Researcher: The target is a DUF1659 domain-containing protein from Caballeronia hypogeia, possibly just one domain of it, and the binder is an antibody Fv.

Target sequence: MNATITSHQTAANGDPELHVFTFQVDGDGVPRSQQVTVRTARVLARELDNRTALDALMRAIASAQPSDYDALVGTRYEDT

Starting Fv: VH: EVQLQESGPSLVKPSQTLSLTCSVTGVSVDLFFWNWIRKFPGNKFEYMGYIGYGDDIFYNPSLKSRISFTRDTSKNQFYLKLNSVTTEDTATYYCAINLADIWGAGTTVTVSS VL: DVVMTQSPVSLPVSLGDQASISCRSSQSLLNSNGDTQLHWFLQKPGQSPKLLIYKLSNRDSGVPDRFSGSGSGTDFTFKISRVEAEDLGVYFCFQSAQDLRTFGGGTKLEIK

This is the structural model for those sequences.
Amino acid sequence: MNATITSHQTAANGDPELHVFTFQVDGDGVPRSQQVTVRTARVLARELDNRTALDALMRAIASAQPSDYDALVGTRYEDT
Amino acid sequence: EVQLQESGPSLVKPSQTLSLTCSVTGVSVDLFFWNWIRKFPGNKFEYMGYIGYGDDIFYNPSLKSRISFTRDTSKNQFYLKLNSVTTEDTATYYCAINLADIWGAGTTVTVSS
Amino acid sequence: DVVMTQSPVSLPVSLGDQASISCRSSQSLLNSNGDTQLHWFLQKPGQSPKLLIYKLSNRDSGVPDRFSGSGSGTDFTFKISRVEAEDLGVYFCFQSAQDLRTFGGGTKLEIK
């Protein structure tokens, strides 16, 4: 399975935790698109064995500074 | 944001099958890991297992002969089926994501004749 | 199965006291990454469990710093430096070192 960050959308109220990332998941069935807020990514990143592409993606969002969020777009993660 | 809500019967007779639904919003149910956990009277928790992405499924060995997990991506729900229940299956049932980061509100099921 | 032994079963306190709860596992909870897969939850009556401490000593977001976790190997301690009324409820340790996750028996924190 692979996951790719496809976009970043800023929060209207300026709260960095409400920024939204869109990512595409493929390689294990029908490709699909999903969204998470930075807050949700921080919660889900706590499963940090990084055996899965989704764990790596969530951790990348959770650990990034807000000024770097746009730079995450296009980054691809793979299962190990 | 991710939210989970359990639903199902509150009363089931012995020997019947218990079927519960967890409704998920905020993320697709075919991603991540989705857990069933129950709490018995007396504050005793039991982990029942998970259904994960890629159909990675784990069942608690003590339940393995009676339990199954499934999911429906179109409804964004995942399910618990527990066969041949007894009064010992009386508990509050919770669904949760990943390391139980976010829990549903719980649903109480009584098994009684 | 990893057996989690939690004590005491009941912990009566006065507000402002320090509280200390013990949890012991039948085998090491350390994984190959050096993480200790031991977590602490609080459940208040009529509410869902709430994560307080994950992977031994990390406070969840929004959890006050009066809560702490420590320990090593198989012996773990959860502490509240100054108990407040909102802290009352049942505390559980929980291990995720194996797919068969297991819980301690709970400690009820209550007013004397």
């Amino acid at each position: 399975m692979n996951a790719t960050i496809t976009s970043h959308q800023t929060a209207a109220n300026g709260d960095p935790e409400l920024h939204v990332f869109t990512f595409q998941v493929d390689g294990d069935g029908v490709p699909r698109s999903q969204q998470v807020t930075v807050r949700t990514a921080r919660v889900l990143a706590r499963e940090l064995d990084n055996r899965t592409a989704l764990d790596a993606l969530m951790r990348a969002i959770a650990s990034a500074q807000p000024s770097d969020y746009d730079a995450l777009v296009g980054t691809r993660y793979e299962d190990t | 944001e991710v939210q989970l809500q359990e639903s199902g019967p509150s009363l089931v007779k012995p020997s019947q099958t218990l079927s519960l639904t967890c409704s998920v919003t905020g993320v697709s149910v075919d991603l991540f890991f989705w857990n069933w956990i129950r709490k018995f009277p007396g504050n005793k928790f039991e982990y029942m297992g998970y259904i994960g992405y890629g159909d990675d499924i784990f069942y608690n060995p003590s339940l393995k002969s009676r339990i199954s997990f499934t999911r429906d991506t179109s409804k964004n729900q995942f399910y618990l089926k527990l066969n041949s229940v007894t009064t010992e299956d009386t508990a509050t049932y919770y669904c949760a994501i990943n390391l139980a980061d976010i829990w549903g509100a719980g649903t109480t099921v009584t098994v009684s004749s | 199965d990893v057996v989690m032994t939690q004590s005491p079963v009941s912990l009566p306190v006065s507000l402002g006291d320090q509280a200390s709860i013990s949890c012991r596992s039948s085998q090491s909870l350390l994984n190959s990454n050096g993480d200790t897969q031991l977590h602490w939850f609080l459940q208040k009556p009529g509410q869902s469990p709430k994560l307080l401490i994950y992977k031994l000593s990390n406070r969840d977001s929004g959890v006050p710093d009066r809560f702490s976790g420590s320990g090593s190997g198989t012996d773990f301690t959860f502490k509240i430096s100054r108990v407040e009324a909102e802290d009352l409820g049942v505390y559980f340790c929980f291990q995720s070192a194996q797919d068969l996750r297991t819980f301690g028996g709970g400690t009820k924190l209550e007013i004397k």

What does the site look like?

Modeller: It spans strand residues such as V25, R32 and Q34, helical residues including T40, V43, L44, R46, L54 and M58, and a loop from E47 to R51. Target residues go unprefixed, while H: and L: mark the heavy and light chains, each numbered sequentially. All structures and binding effects here are computed from modelled interfaces, not measured. Each round is compared with the template, the best design so far, and only improvements carry forward.

Researcher: Hypothetically, would H:F32Y, L:N33Y and L:K55Y make binding worse or better?

Modeller: Far worse, by prediction. In the template, H:F32 in CDR-H1 nestles against L44, L54 and M58, L:N33 in CDR-L1 hydrogen-bonds to D49, and L:K55 in CDR-L2 to the R46 backbone. The variant cannot be placed reliably, so no contacts explain the loss.

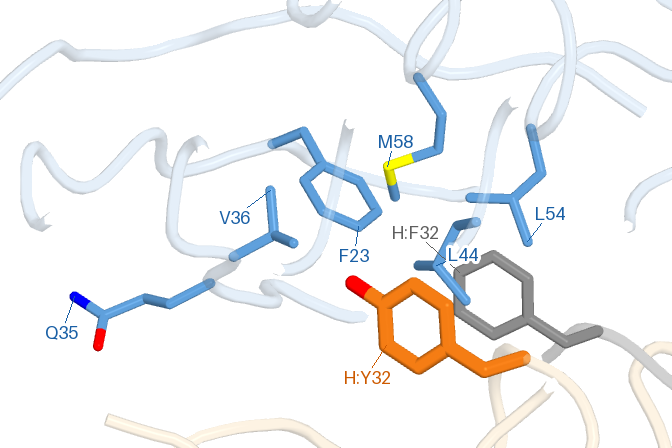
H:F32Y near target L44, L54 and M58, with the old side chain gray, the new one orange and the target blue. Here and below, any dashes link polar atoms that lie close in one sampled model; only those that persist from model to model count as bonds in the text.

Researcher: What happens to binding with H:F33R and L:Q37M?

Modeller: It likely goes up. H:F33 in CDR-H1 only grazes E47, whereas arginine forms a salt bridge with D49. In CDR-L1, methionine reaches L48 where glutamine has no stable partner, and the Fv repositions. Positive charge and a hydrophobic chain plausibly suit a loop with acids flanking a leucine. This becomes the template.

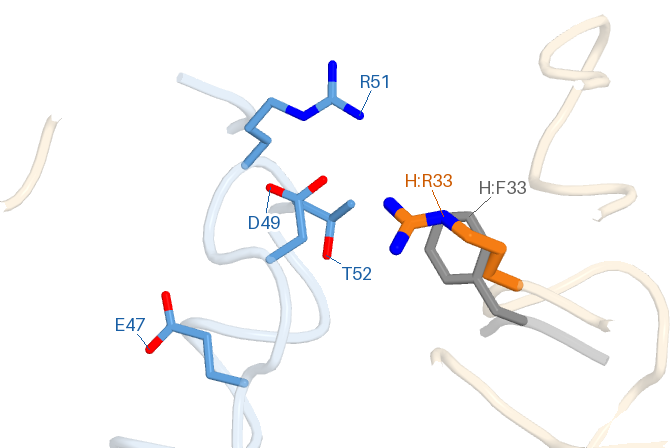
H:F33R with target E47, D49, R51 and T52.

Researcher: Do H:G26R, H:I102W and L:K55Y make a better binder?

Modeller: Yes, a better one is predicted. In CDR-H3, tryptophan covers T40 as well as the V43 that isoleucine touches. L:Y55 gives up lysine's salt bridge with E47, but lies against R46 and L48 and hydrogen-bonds to the R46 backbone. H:R26 in CDR-H1 loses glycine's backbone bond to Q34. With the Fv resettled, H:R33 also engages E47 and N50. The broader aromatic contacts may explain the gain, and all three mutations carry forward.

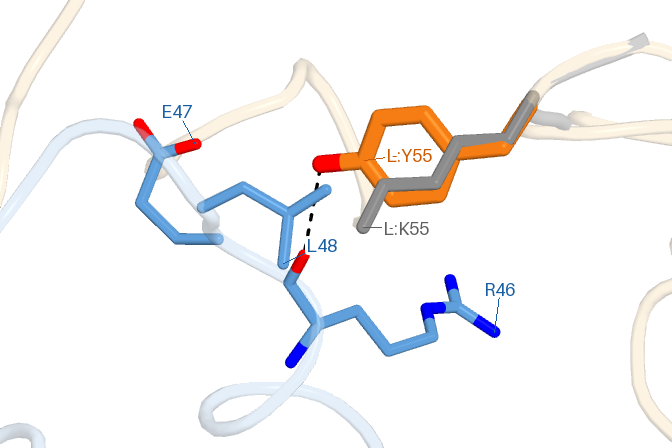
L:K55Y with target R46, E47 and L48, the old binder overlaid on the new pose.

Researcher: Would H:R26Y, H:L31V, H:F32V and L:D60E weaken binding or strengthen it?

Modeller: They are expected to weaken it greatly. In CDR-H1, H:V31 loses V25 and keeps L54, while H:V32 keeps L44 but loses L54 and M58. Valine is probably too short to span this hydrophobic patch. H:Y26 finds no lasting partner, and L:E60 in CDR-L2 preserves the salt bridge with R46.

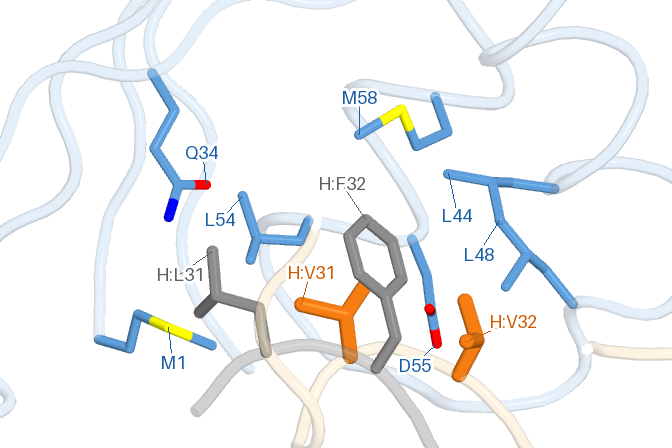
H:L31V and H:F32V with target L44, L54 and M58.

Researcher: How does binding respond to H:D30S and L:Y55K?

Modeller: It likely falls sharply. Serine in CDR-H1 reduces the salt bridge with R32 to a hydrogen bond and surface contact. Lysine keeps the bond to the R46 backbone but lacks the ring's packing against R46 and L48. Either loss could matter.

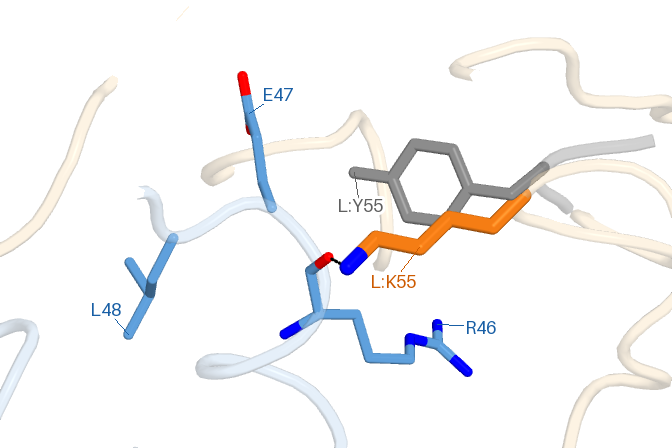
L:Y55K with target R46, E47 and L48.

Researcher: Do H:R26G, H:N98I, H:W102I and L:Y55K improve the binder?

Modeller: No, it is predicted to be worse. H:I102 lets go of T40 and V43, and L:K55 only rests against R46. H:I98 in CDR-H3 gains a backbone bond to E47, while H:G26 loses arginine's faint contacts. The Fv moves, separating H:R33 from E47 and bringing it near the like-charged R51, which is probably unfavorable.

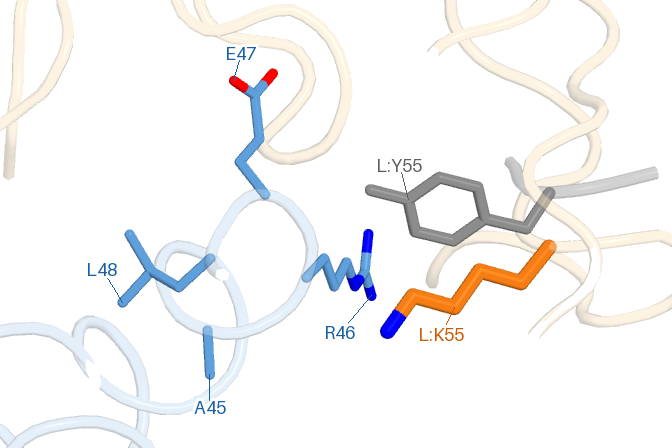
L:Y55K with target A45, R46, E47 and L48.

Researcher: Would binding be worse or better with H:D30W, H:D101Q, L:N33Y and L:Y55D?

Modeller: Much worse, as modelled. H:W30 leans on R32 and H:Q101 in CDR-H3 bonds to the V43 and R46 backbones, but the salt bridges with both arginines are gone. L:D55 gives up the ring's contacts and skims E47, another acid. L:Y33 newly touches N50, which apparently cannot compensate.

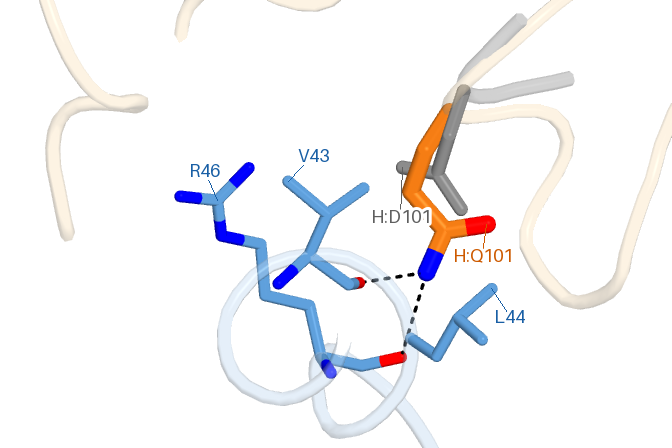
H:D101Q with target V43, L44 and R46.

Researcher: What happens in the H:S28N, H:F32Y, H:R33V variant?

Modeller: Binding likely drops a long way. H:Y32 keeps the hydrophobic contacts and adds a hydrogen bond to Q34, while H:N28 in CDR-H1 loses a backbone bond to that residue. Valine abandons arginine's links to E47, D49 and N50, making it the main suspect.

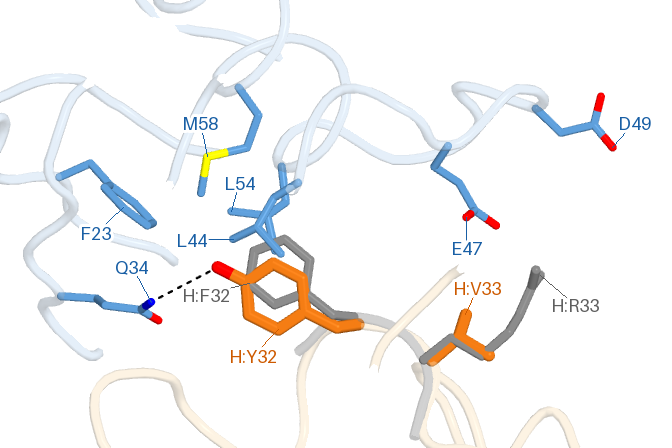
H:F32Y and H:R33V with target Q34, L44, E47, D49, L54 and M58.

Researcher: Is the binder better with H:R26G, H:R33F and L:Y55K?

Modeller: No, the prediction is far worse. Position H:26 makes only glancing contact either way. Phenylalanine cannot pair with E47 or D49, and lysine replaces tyrosine's hold on R46 and L48 with a bond to the E47 backbone. Together they seem to loosen the grip on the loop.

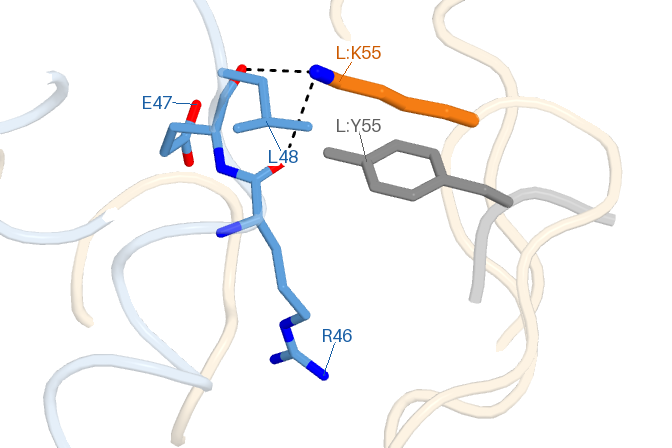
L:Y55K with target R46, E47 and L48.

Researcher: Would H:R26G, H:A100N and L:Y55K hurt or help?

Modeller: They are predicted to hurt. H:N100 in CDR-H3 bonds to the V43 backbone where alanine makes no contact, and H:G26 remains peripheral. But the Fv shifts and L:K55 merely brushes E47 and N50, so losing the ring again looks costly.

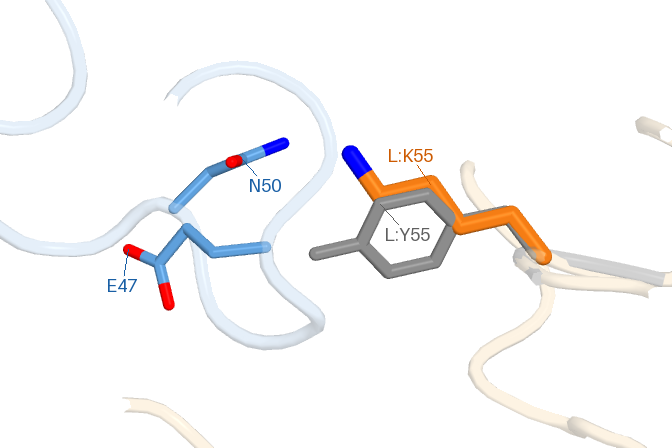
L:Y55K with target E47 and N50, the old binder overlaid on the new pose.

Researcher: Where does binding go with H:N98R, L:Y54Q, L:Y55F and L:D60E?

Modeller: Likely far down. In the template, H:N98 touches E47, while the framework residue L:Y54 joins L:Y55 and L:D60 around R46. Disturbing that cluster may be the problem, but the modelled complex is too uncertain to show why.

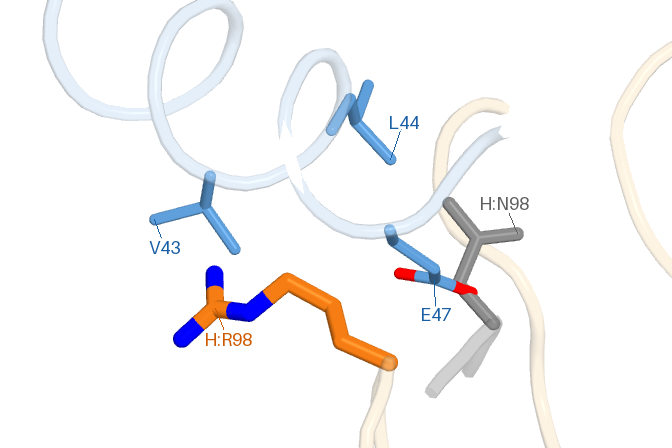
H:N98R with target V43, L44 and E47.

Researcher: Do H:F32Y, H:A100L, L:N31G and L:N33Y give a better binder?

Modeller: Yes, by prediction, and this is the new template. L:Y33 lies against R51 and hydrogen-bonds to it, where asparagine has no stable partner. H:Y32 keeps L44, L54 and M58. Neither H:L100 nor L:G31 in CDR-L1 holds the target, and H:R33 loses D49 and N50 but keeps E47. The R51 contact is a plausible source of the gain, though both tyrosines also appear in losing rounds, so context seems to matter.

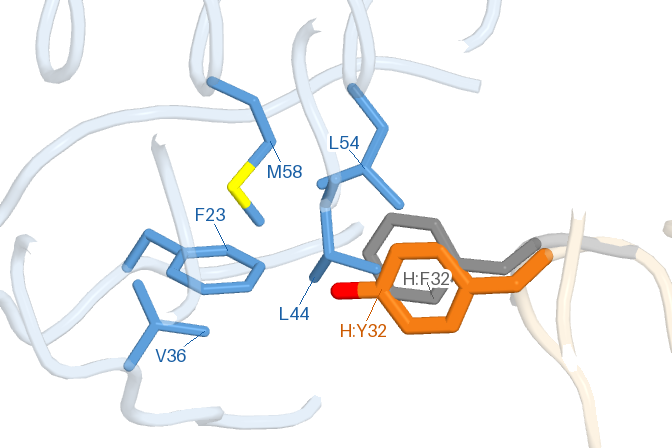
H:F32Y with target F23, V36, L44, L54 and M58.

Researcher: Hypothetically, are H:L31I, H:Y32F, H:N98L and L:Y55F a step down or up?

Modeller: A large predicted step down. Isoleucine keeps leucine's contacts, but H:F32 slides from L54 and M58 toward V36, and H:L98 leaves E47. Lacking the hydroxyl, L:F55 loses the hydrogen bonds to the R46 and L48 backbones. The Fv shifts and the H:R33 and H:D101 salt bridges break, so the damage is probably shared.

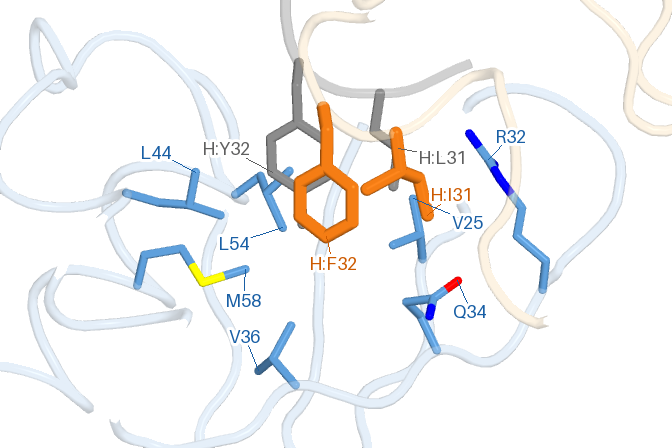
H:L31I and H:Y32F with target V25, V36, L44, L54 and M58.

Researcher: What do H:L99Y and L:Y55R do to binding?

Modeller: It likely declines steeply. H:Y99 in CDR-H3 meets E47 and L48, where leucine only skims E47. However, L:R55 loses tyrosine's backbone bonds and L48 contact, and H:R33 parts from E47. A flexible positive side chain seems a poor substitute for that ring.

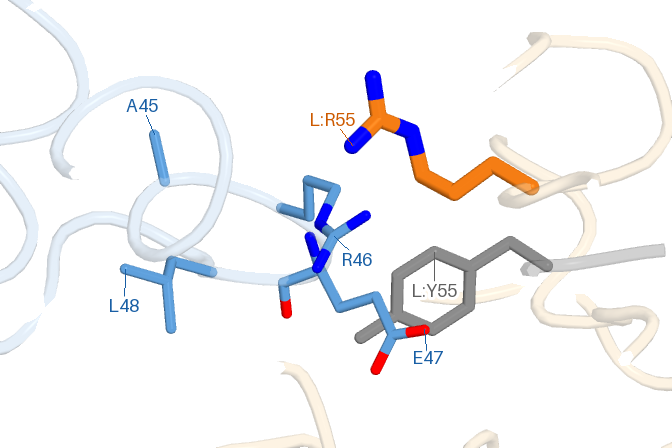
L:Y55R with target A45, R46, E47 and L48.

Researcher: Do H:Y32F and H:W102I make it bind better?

Modeller: No, far worse binding is expected. Phenylalanine touches the same three residues as tyrosine, while isoleucine keeps V43 but loses T40. That points toward the smaller side chain at H:102, although the contact change is modest for such a drop.

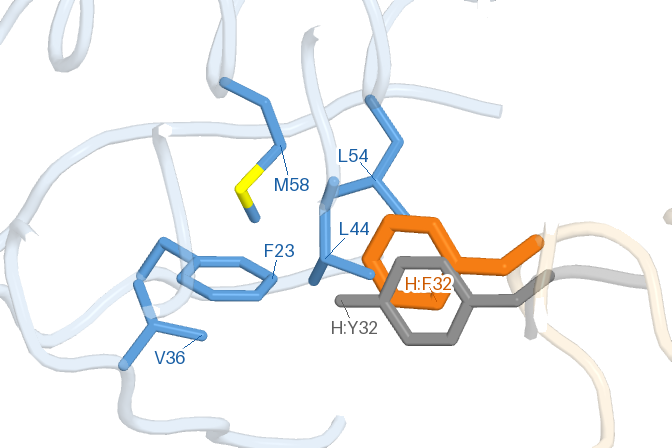
H:Y32F with target F23, V36, L44, L54 and M58.

Researcher: Would L:D35Y and L:Y54S make binding worse or better?

Modeller: Far worse, in the prediction. In the template, L:D35 in CDR-L1 sits against L48, and L:Y54 against R46. Tyrosine could crowd the former and serine uncover the latter, but without a dependable pose that is conjecture.

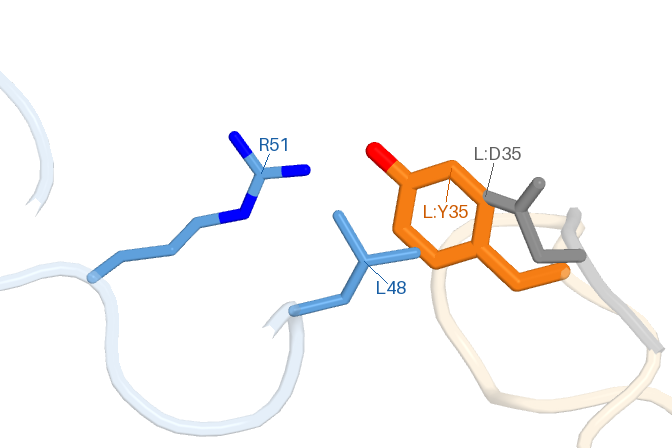
L:D35Y with target L48 and R51, the variant overlaid on the template's pose.

Researcher: What happens to binding with H:S28Y and H:W102L?

Modeller: It likely goes down substantially. H:Y28 improves on serine's light touch, resting against Q34 and bonding to the S33 backbone. Yet leucine, like isoleucine before it, reaches V43 and misses T40, suggesting that tryptophan's breadth matters.

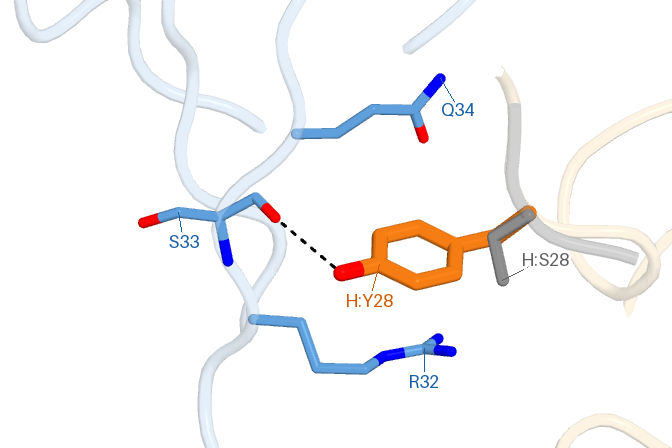
H:S28Y with target R32, S33 and Q34.

Researcher: Which design is best overall?

Modeller: The template carrying H:G26R, H:F32Y, H:F33R, H:A100L, H:I102W, L:N31G, L:N33Y, L:Q37M and L:K55Y. It has a confidently modelled interface and is predicted to bind far better than the start.

Final Fv: VH: EVQLQESGPSLVKPSQTLSLTCSVTRVSVDLYRWNWIRKFPGNKFEYMGYIGYGDDIFYNPSLKSRISFTRDTSKNQFYLKLNSVTTEDTATYYCAINLLDWWGAGTTVTVSS VL: DVVMTQSPVSLPVSLGDQASISCRSSQSLLGSYGDTMLHWFLQKPGQSPKLLIYYLSNRDSGVPDRFSGSGSGTDFTFKISRVEAEDLGVYFCFQSAQDLRTFGGGTKLEIK

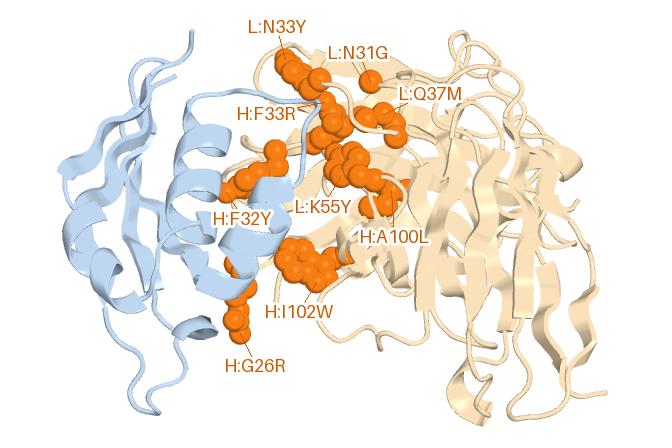
The final complex, with the target pale blue, the binder pale orange and side chains differing from the start as orange spheres.

Researcher: So what does this target want from a binder?

Modeller: The predictions favor large hydrophobic side chains over its nonpolar surfaces: leucine at H:31 for V25 and L54, an aromatic ring at H:32 for L44, L54 and M58, and tryptophan at H:102 for T40 and V43. They favor tyrosines that combine packing with hydrogen bonding, L:Y55 at R46 and L48 and L:Y33 at R51, with L:Y54 also against R46. Charges should be complementary: H:R33 facing E47, L:R101 facing D49, H:D30 facing R32, and H:D101 and L:D60 facing R46.

They argue against shrinking H:31, H:32 or H:102, removing those charges, or replacing L:Y54 or L:Y55, and added contacts elsewhere do not rescue such variants. Since every round combines mutations, each position's share remains an inference.